A glutamate on a loop of the ribonuclease P protein component from Marinilabiliaceae lay at the heart of this site, its acidic side chain surrounded by polar groups from a nanobody. Every structure and every change in binding described here came from computation rather than experiment.

Target sequence: MHQSGFTFGKSEKLCRRKIIDQLFGKGNSFLAFPLKVQFLFTELPEDVPAQVMFSVSKRRFKRAVKRNLLKRRMREAFRLNKHQLHECAQSKSLQMAIAFIYIGDSILDYHTIEKGMKKALIKLTDEMKKNDTIQSRD

Starting nanobody, numbered sequentially along the chain: QVQLQESGGGLVQPGGSLRLSCAASGSTSSIYRMGWYRQVPGKERELVATISSSGRTQFADSARGRFTISRGNAKNTVYLQMNNLKPEDTAVYYCWSLAGGSPAKQTWGQGTQVTVSS

Backbone model:
């Protein structure tokens, strides 16, 4: 199934508790300021290359309006820039769960968040290229 | 790690059928997709068919309609039923598995020869 273009639909939302638990339990992470990116390659319940969640700490940003603003900016940055990640995942028959976690100390503007998102997506694409086959080593 | 054991290859006449089997052993709990690739000497391996742990299938255009893929009861075994075989299906067929993780990990079997000739 192709999920190309600039939409971000319900099937791309990471909301299954089992997968979220696996993502944080055995996934890996990296930083692309202002984002921390947690990721795990795993089967998803939908036929999409990725399911994504966006997280902003209630402890750091106590007002919901601020958290929702940051989530909207992260979601929009992902929506507009996801297509190369999706193409790479489809060509490799990979699916992944991703959490984008905001780690900035203040409400950063869209361009700053988008720069971080673009770096994150490049690093995620690099992670897809890391395949290690052990079968031929005795 | 994961080890893959293929069986079922051989020589068959055009129009014939073969069934390939592959059993995965070892650290199989994170495998979420298994399947088959094939390789003709001098060319890259190409997808034939895959099946996910939830039963979703993927087929190369050349295999669609002629081949079927299924899992065994324990889900660590996959079968490729190849019908109406043609000389161009002659190749080494490799079992393949994809385990989840960060990064994901592929494992390949040692291959089984399928030869279609009159």
């Amino acid at each position: 199934m192709h999920q190309s273009g600039f939409t971000f639909g319900k099937s791309e939302k990471l909301c299954r508790r089992k997968i979220i638990d696996q993502l944080f339990g055995k996934g890996n992470s990296f930083l692309a300021f202002p984002l921390k990116v947690q990721f795990l390659f795993t089967e998803l319940p939908e036929d999409v290359p990725a399911q994504v969640m966006f997280s902003v700490s209630k402890r750091r940003f106590k007002r919901a309006v601020k958290r929702n603003l940051l989530k909207r900016r992260m979601r929009e940055a992902f929506r507009l820039n996801k297509h190369q990640l999706h193409e790479c995942a489809q060509s490799k028959s990979l699916q992944m769960a991703i959490a984008f976690i905001y780690i900035g100390d203040s409400i950063l503007d869209y361009h700053t968040i988008e720069k971080g998102m673009k770096k994150a997506l490049i690093k995620l694409t690099d992670e897809m290229k890391k395949n290690d086959t052990i079968q031929s080593r005795d | 790690q994961v080890q893959l054991q293929e069986s079922g290859g051989g020589l068959v006449q055009p129009g014939g059928s073969l069934r390939l089997s592959c059993a995965a052993s070892g650290s199989t709990s994170s495998i979420y997709r298994m399947g088959w690739y094939r390789q003709v000497p001098g060319k890259e391996r190409e997808l034939v068919a895959t099946i996910s742990s939830s039963g979703r299938t993927q087929f190369a255009d050349s295999a669609r309609g002629r081949f079927t893929i299924s899992r065994g009861n324990a889900k660590n075994t996959v079968y490729l039923q190849m019908n109406n075989l043609k000389p161009e299906d002659t190749a080494v067929y490799y079992c393949w598995s994809l385990a989840g993780g960060s990064p994901a990990k592929q494992t390949w079997g040692q291959g089984t020869q399928v030869t279609v000739s009159s």

The glutamate was the target's E43, held by the binder's CDR2, while CDR3 ran along the target strand from F39 to F41. Each step modified the current lead, initially this starting nanobody.

The first step, Y32D, replaced a CDR1 tyrosine that rested against the target's T42 and E43. Carrying it, the binder was predicted to bind worse than the current lead. No reliable pose emerged, so the reason can only be inferred: aspartate probably brought negative charge too near E43.

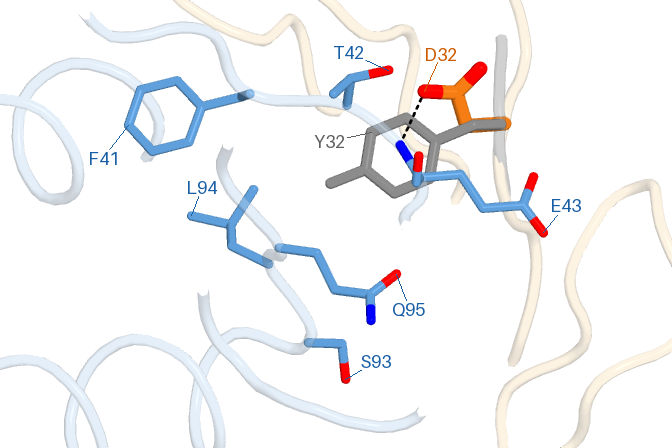
Y32D is shown near target T42 and E43, with the old side chain gray, the new one orange and target residues blue. Dashes in these pictures mark polar contacts in a single prediction; the discussion ignores those that don't recur across predictions.

Next, S52L replaced a CDR2 serine hydrogen-bonded to E43, and G100N a CDR3 glycine that grazed the target's F41. My read of the prediction was a probable loss in affinity. The pose was uncertain. Leucine cannot make serine's hydrogen bond, but either substitution could have been responsible.

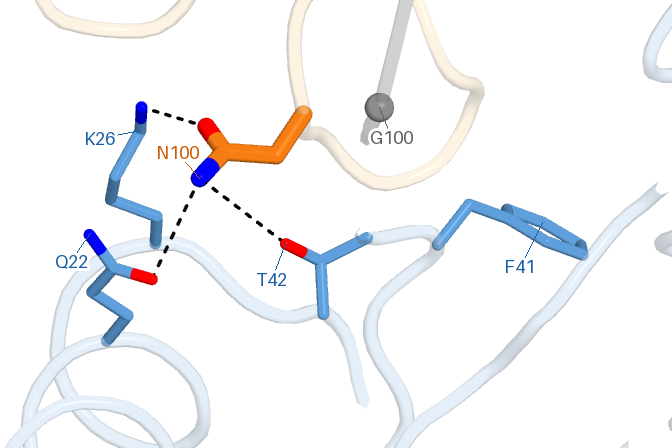
G100N appears with target Q22, K26, F41 and T42.

Y32P returned to the tyrosine beside T42 and E43. Predicted affinity stood far below that of the current lead, without a trustworthy pose. Proline restricts the backbone and may have distorted CDR1.

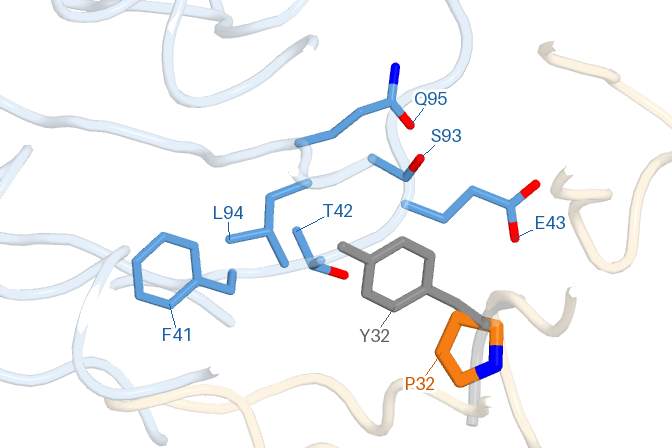
Y32P is drawn beside target F41, T42 and E43.

Y32N was then combined with G101D and S102R. The binder's G101 paired backbone to backbone with F41, while S102 lay against the target's G27, N28 and F39, hydrogen-bonding to the backbones of the latter two. In the model, this variant engaged the target far less strongly than the lead and found no settled pose. Larger, charged residues may have crowded the strand pairing, though Y32N could also have contributed.

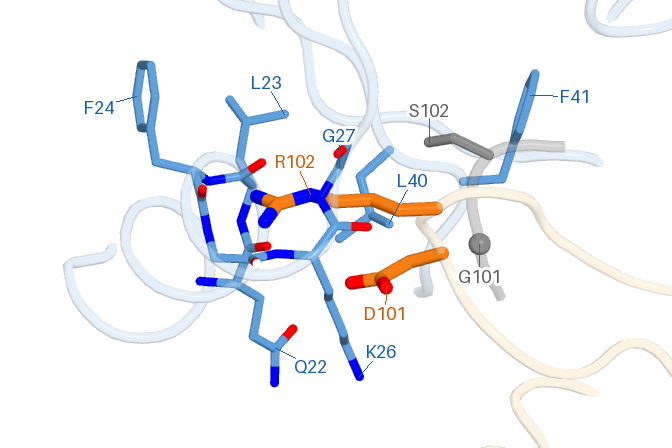
S102R and G101D are shown near target G27, L40 and F41, with the variant laid onto the earlier pose.

Another step joined S53H, at a serine hydrogen-bonded to E43, with S102Y at the strand and Q106L, at a CDR3 glutamine touching the target's N131. Carrying these, the binder was expected to bind worse than the lead. Its placement was unclear; tyrosine may have been too bulky at 102, but that was not tested separately.

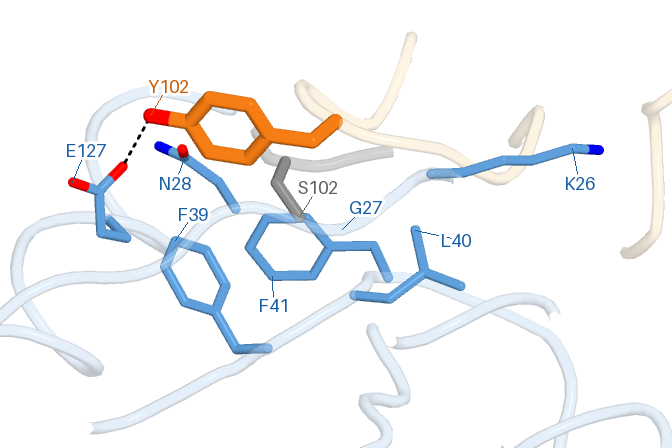
S102Y appears among target G27, N28 and F39.

S53D, R56Q and T107Q followed. Besides S53's bond to E43, these affected R56, which formed a salt bridge with E43, bonded to the target backbone at L44 and P45, and touched D47. T107 only brushed the target's Q135. I read the prediction as a likely drop in affinity. No dependable pose resulted, plausibly because a positive charge was removed and a negative one added beside E43.

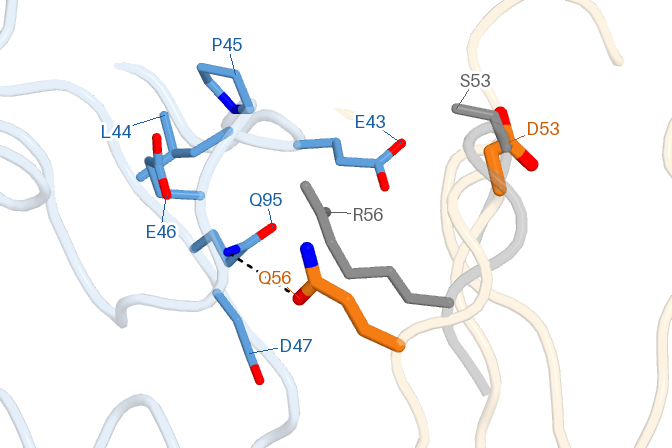
R56Q and S53D are drawn with target E43, L44, P45 and D47.

S102A removed the hydroxyl from the serine lying against G27, N28 and F39. Computed affinity stood above that of the lead, and this variant took its place. Alanine lost the hydrogen bonds but kept those neighbors and also touched the target's L40. A small nonpolar group apparently suited this snug spot better, perhaps because burying a hydroxyl costs it its bonds to water.

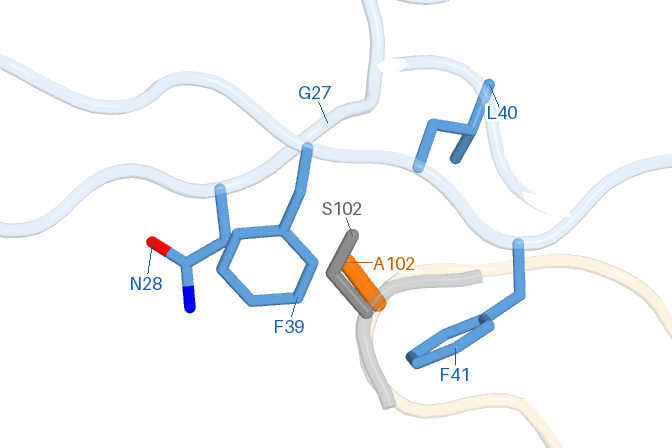
S102A is shown against target G27, N28, F39 and L40.

With A102 in place, Y32N, L98W and G101K were tried. Y32 now touched F41 as well as T42 and E43, L98 leaned on the target's L94, and G101 still paired with F41. The variant was modelled as engaging far less strongly than the lead, with no clear pose. Added bulk in CDR3 was one possible cause, a polar residue at 32 another.

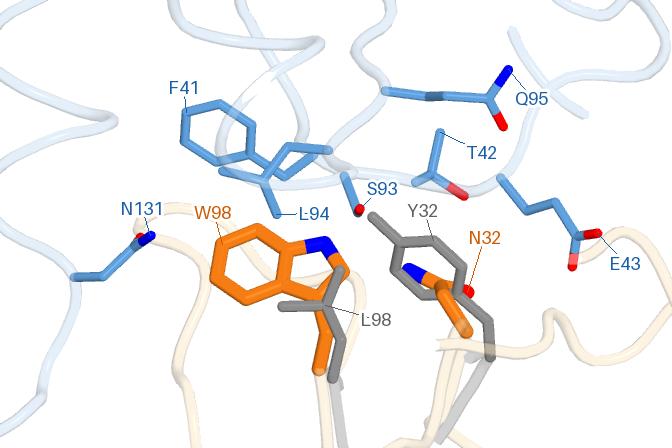
L98W and Y32N appear with target F41, E43 and L94.

Y32V then shortened the same tyrosine on its own. Carrying it, the binder was predicted to bind like the current lead, which was retained. Valine touched only E43, and R56 lost its bond to P45. The aromatic ring thus seemed dispensable, provided its replacement was neither acidic nor a proline.

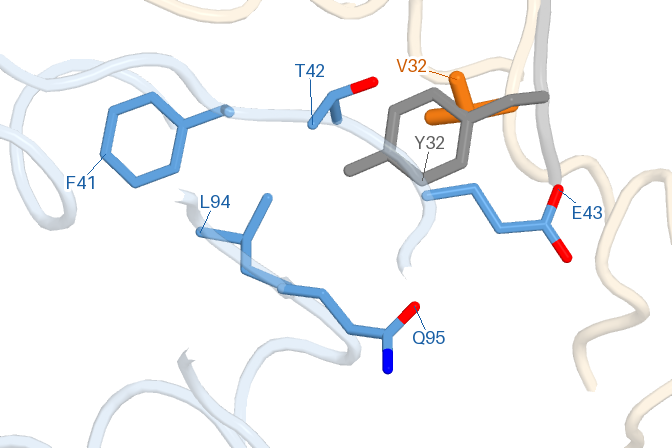
Y32V is drawn near target F41, T42 and E43.

S53Y replaced one of the serines hydrogen-bonded to E43. My read of the computed result was probably no real difference, and the lead stayed. Tyrosine hardly reached E43, suggesting that this particular bond added little.

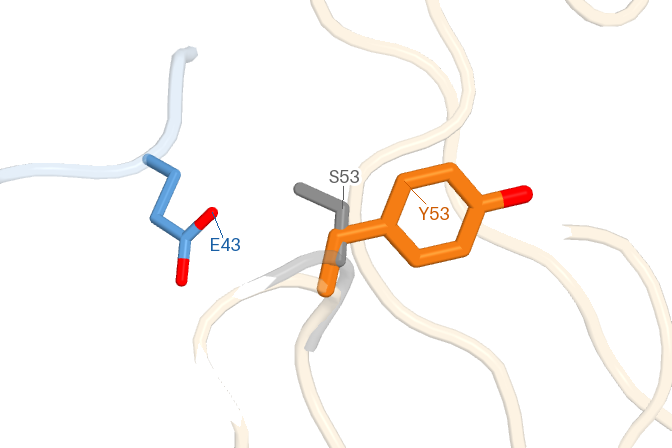
S53Y is shown beside target E43.

S52N and R56F altered the serine and arginine holding E43, while K105I changed a lysine with only glancing contact to the target's I134. Predicted affinity fell far below the lead's, and the pose was unresolved. Losing the salt bridge was a plausible cause, though not an isolated one.

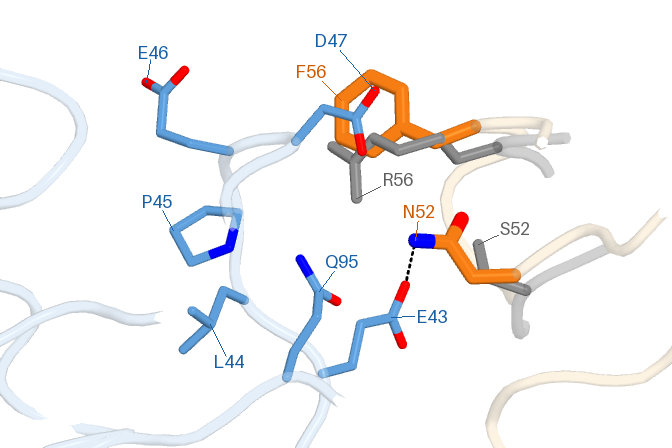
R56F and S52N appear around target E43, L44 and P45.

R56Y, G101M and A102N together changed that arginine, the glycine paired with F41 and the alanine against G27, N28, F39 and L40. This variant was expected to engage far less strongly than the lead. It had no convincing pose, perhaps because the E43 loop and the strand were disturbed at once.

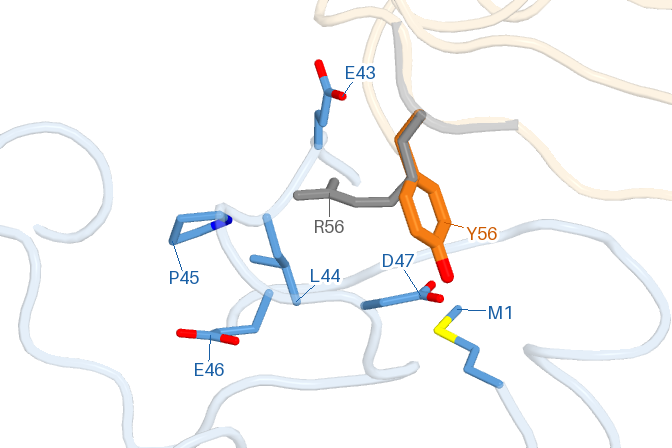
R56Y is drawn near target E43 through D47, with the variant laid onto the earlier pose.

Then came Q58R, G100Y and Q106S. Q58 had hydrogen-bonded to the target's S93, G100 had skimmed F41, and Q106 had touched N131 and bonded to its backbone. Carrying all three, the binder was predicted to bind better and became the current lead.

The pose shifted. Y100 settled against the target's Q22, K26 and T42, whereas R58 only grazed S93, and S106 the target's D132 and T133. The binder's P103 gained contact with N131, while L98, A104 and W108 left L94, F41 and Q135, respectively. A ring covering surface that glycine could not reach was an attractive explanation, but the credit belonged to the set.

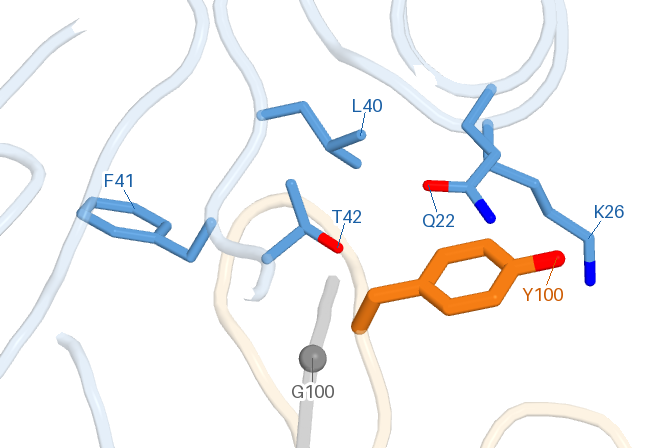
G100Y is shown among target Q22, K26 and T42.

Y32L, R56Q and Y100N next replaced the tyrosine on T42 and E43, the arginine bridging to E43, and the new ring on Q22, K26 and T42. I read the prediction as a probable large loss in affinity. No credible pose remained; giving up both the salt bridge and Y100's packing may explain why.

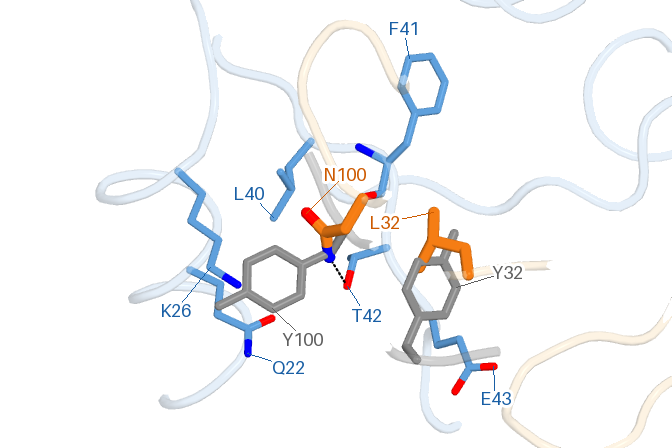
Y100N and Y32L appear with target Q22, K26, T42 and E43.

A102P changed only the alanine against G27, N28 and F39. Modelled affinity stood far below that of the lead, and the pose was uncertain. Proline lacks a backbone NH and constrains its neighbors, so it probably disrupted the adjacent pairing of G101 with F41.

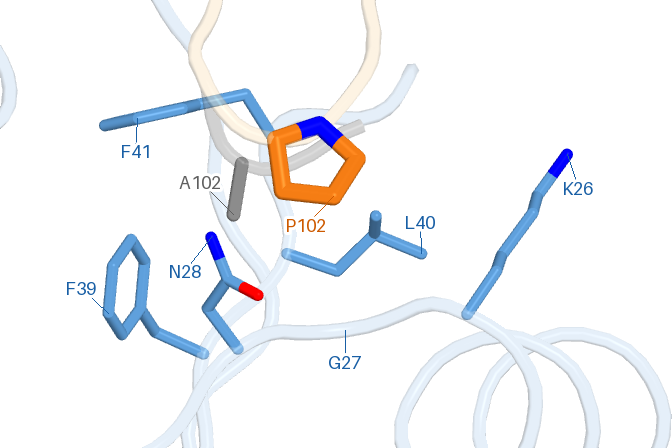
A102P is drawn beside target G27, N28, F39 and F41.

Y32V, at the tyrosine on T42 and E43, was now paired with S54Y, at a CDR2 serine hydrogen-bonded to E43. This variant was predicted to engage far more strongly than the current lead and replaced it.

V32 kept both neighbors, and Y54 spread over E43, L44 and P45. S52 and S53 lost their bonds to E43, but S52 still packed there and the binder's R33 gained a salt bridge to it. Aromatic packing and another charged partner apparently outweighed the serine bonds. Y32V's earlier neutrality pointed toward Y54, although the smaller valine may have helped make room for the rearrangement.

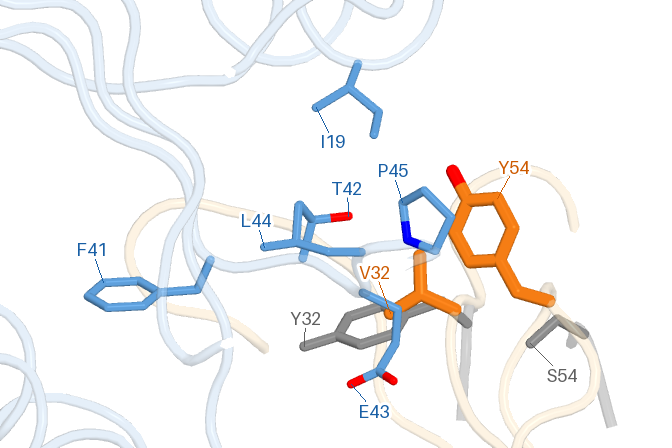
Y32V and S54Y are shown along target T42, E43, L44 and P45.

S106Q restored the original glutamine where serine now hydrogen-bonded to D132 through both side chain and backbone. Carrying it, the binder was expected to bind worse than the lead. Glutamine merely brushed I134 and Q135, and R33 lost a bond to the backbone of S93. In this pose, the shorter side chain seemed better placed for D132.

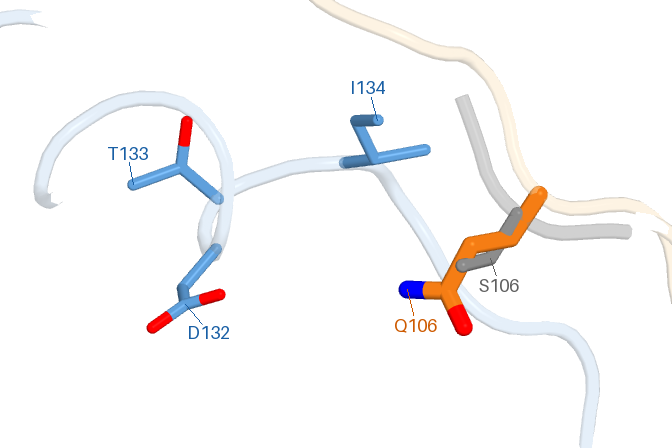
S106Q appears near target D132, T133 and I134.

Y54S and Y100G removed the rings lying on E43, L44 and P45 and on Q22, K26, L40 and T42. My read of the prediction was a likely steep loss in affinity. The pose shifted: the serines at 52, 53 and 54 bonded to E43 again and L98 returned to L94, but G100 scarcely met F41 and R33 lost both E43 and S93. This supported the tyrosines' joint value without separating their shares.

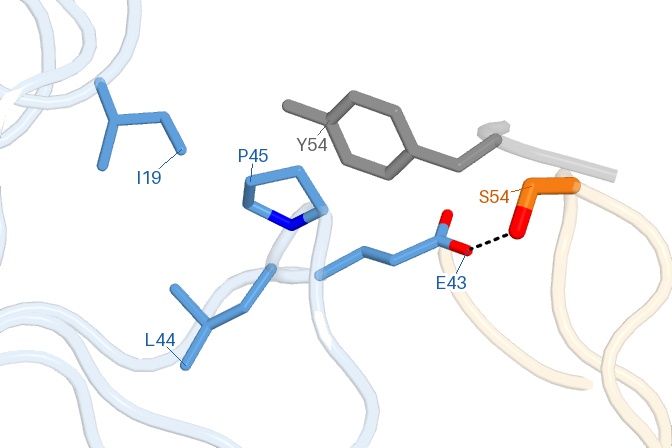
Y54S is drawn with target E43, L44 and P45.

The best design overall carried Y32V, S54Y, Q58R, G100Y, S102A and Q106S. It was predicted to bind far better than the starting nanobody, with a confidently modelled interface.

Final sequence: QVQLQESGGGLVQPGGSLRLSCAASGSTSSIVRMGWYRQVPGKERELVATISSYGRTRFADSARGRFTISRGNAKNTVYLQMNNLKPEDTAVYYCWSLAYGAPAKSTWGQGTQVTVSS

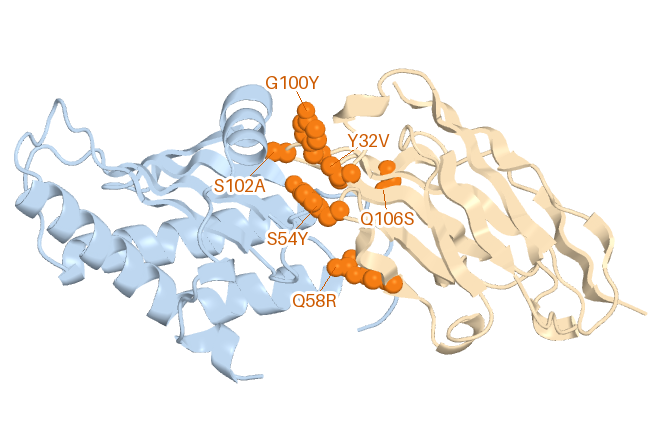
The final complex is shown with the target pale blue, the binder pale orange and the side chains that differ from the start as orange spheres.

For this target, the predictions favored flanking E43 with arginines at binder positions 33 and 56 and covering the neighboring surface with tyrosines, at 54 over L44 and P45 and at 100 against Q22, K26, L40 and T42. Along the strand, they favored glycine at 101 pairing with F41 and a small alanine at 102. A short serine at 106 suited D132, and valine sufficed at 32. The value of R58 remained unclear.

The predictions disfavored aspartate at 32, beside E43, and proline at 32 or 102. Every variant that replaced R56 or G101, or put a large side chain at 102, was also predicted to bind worse, though always in company with other substitutions.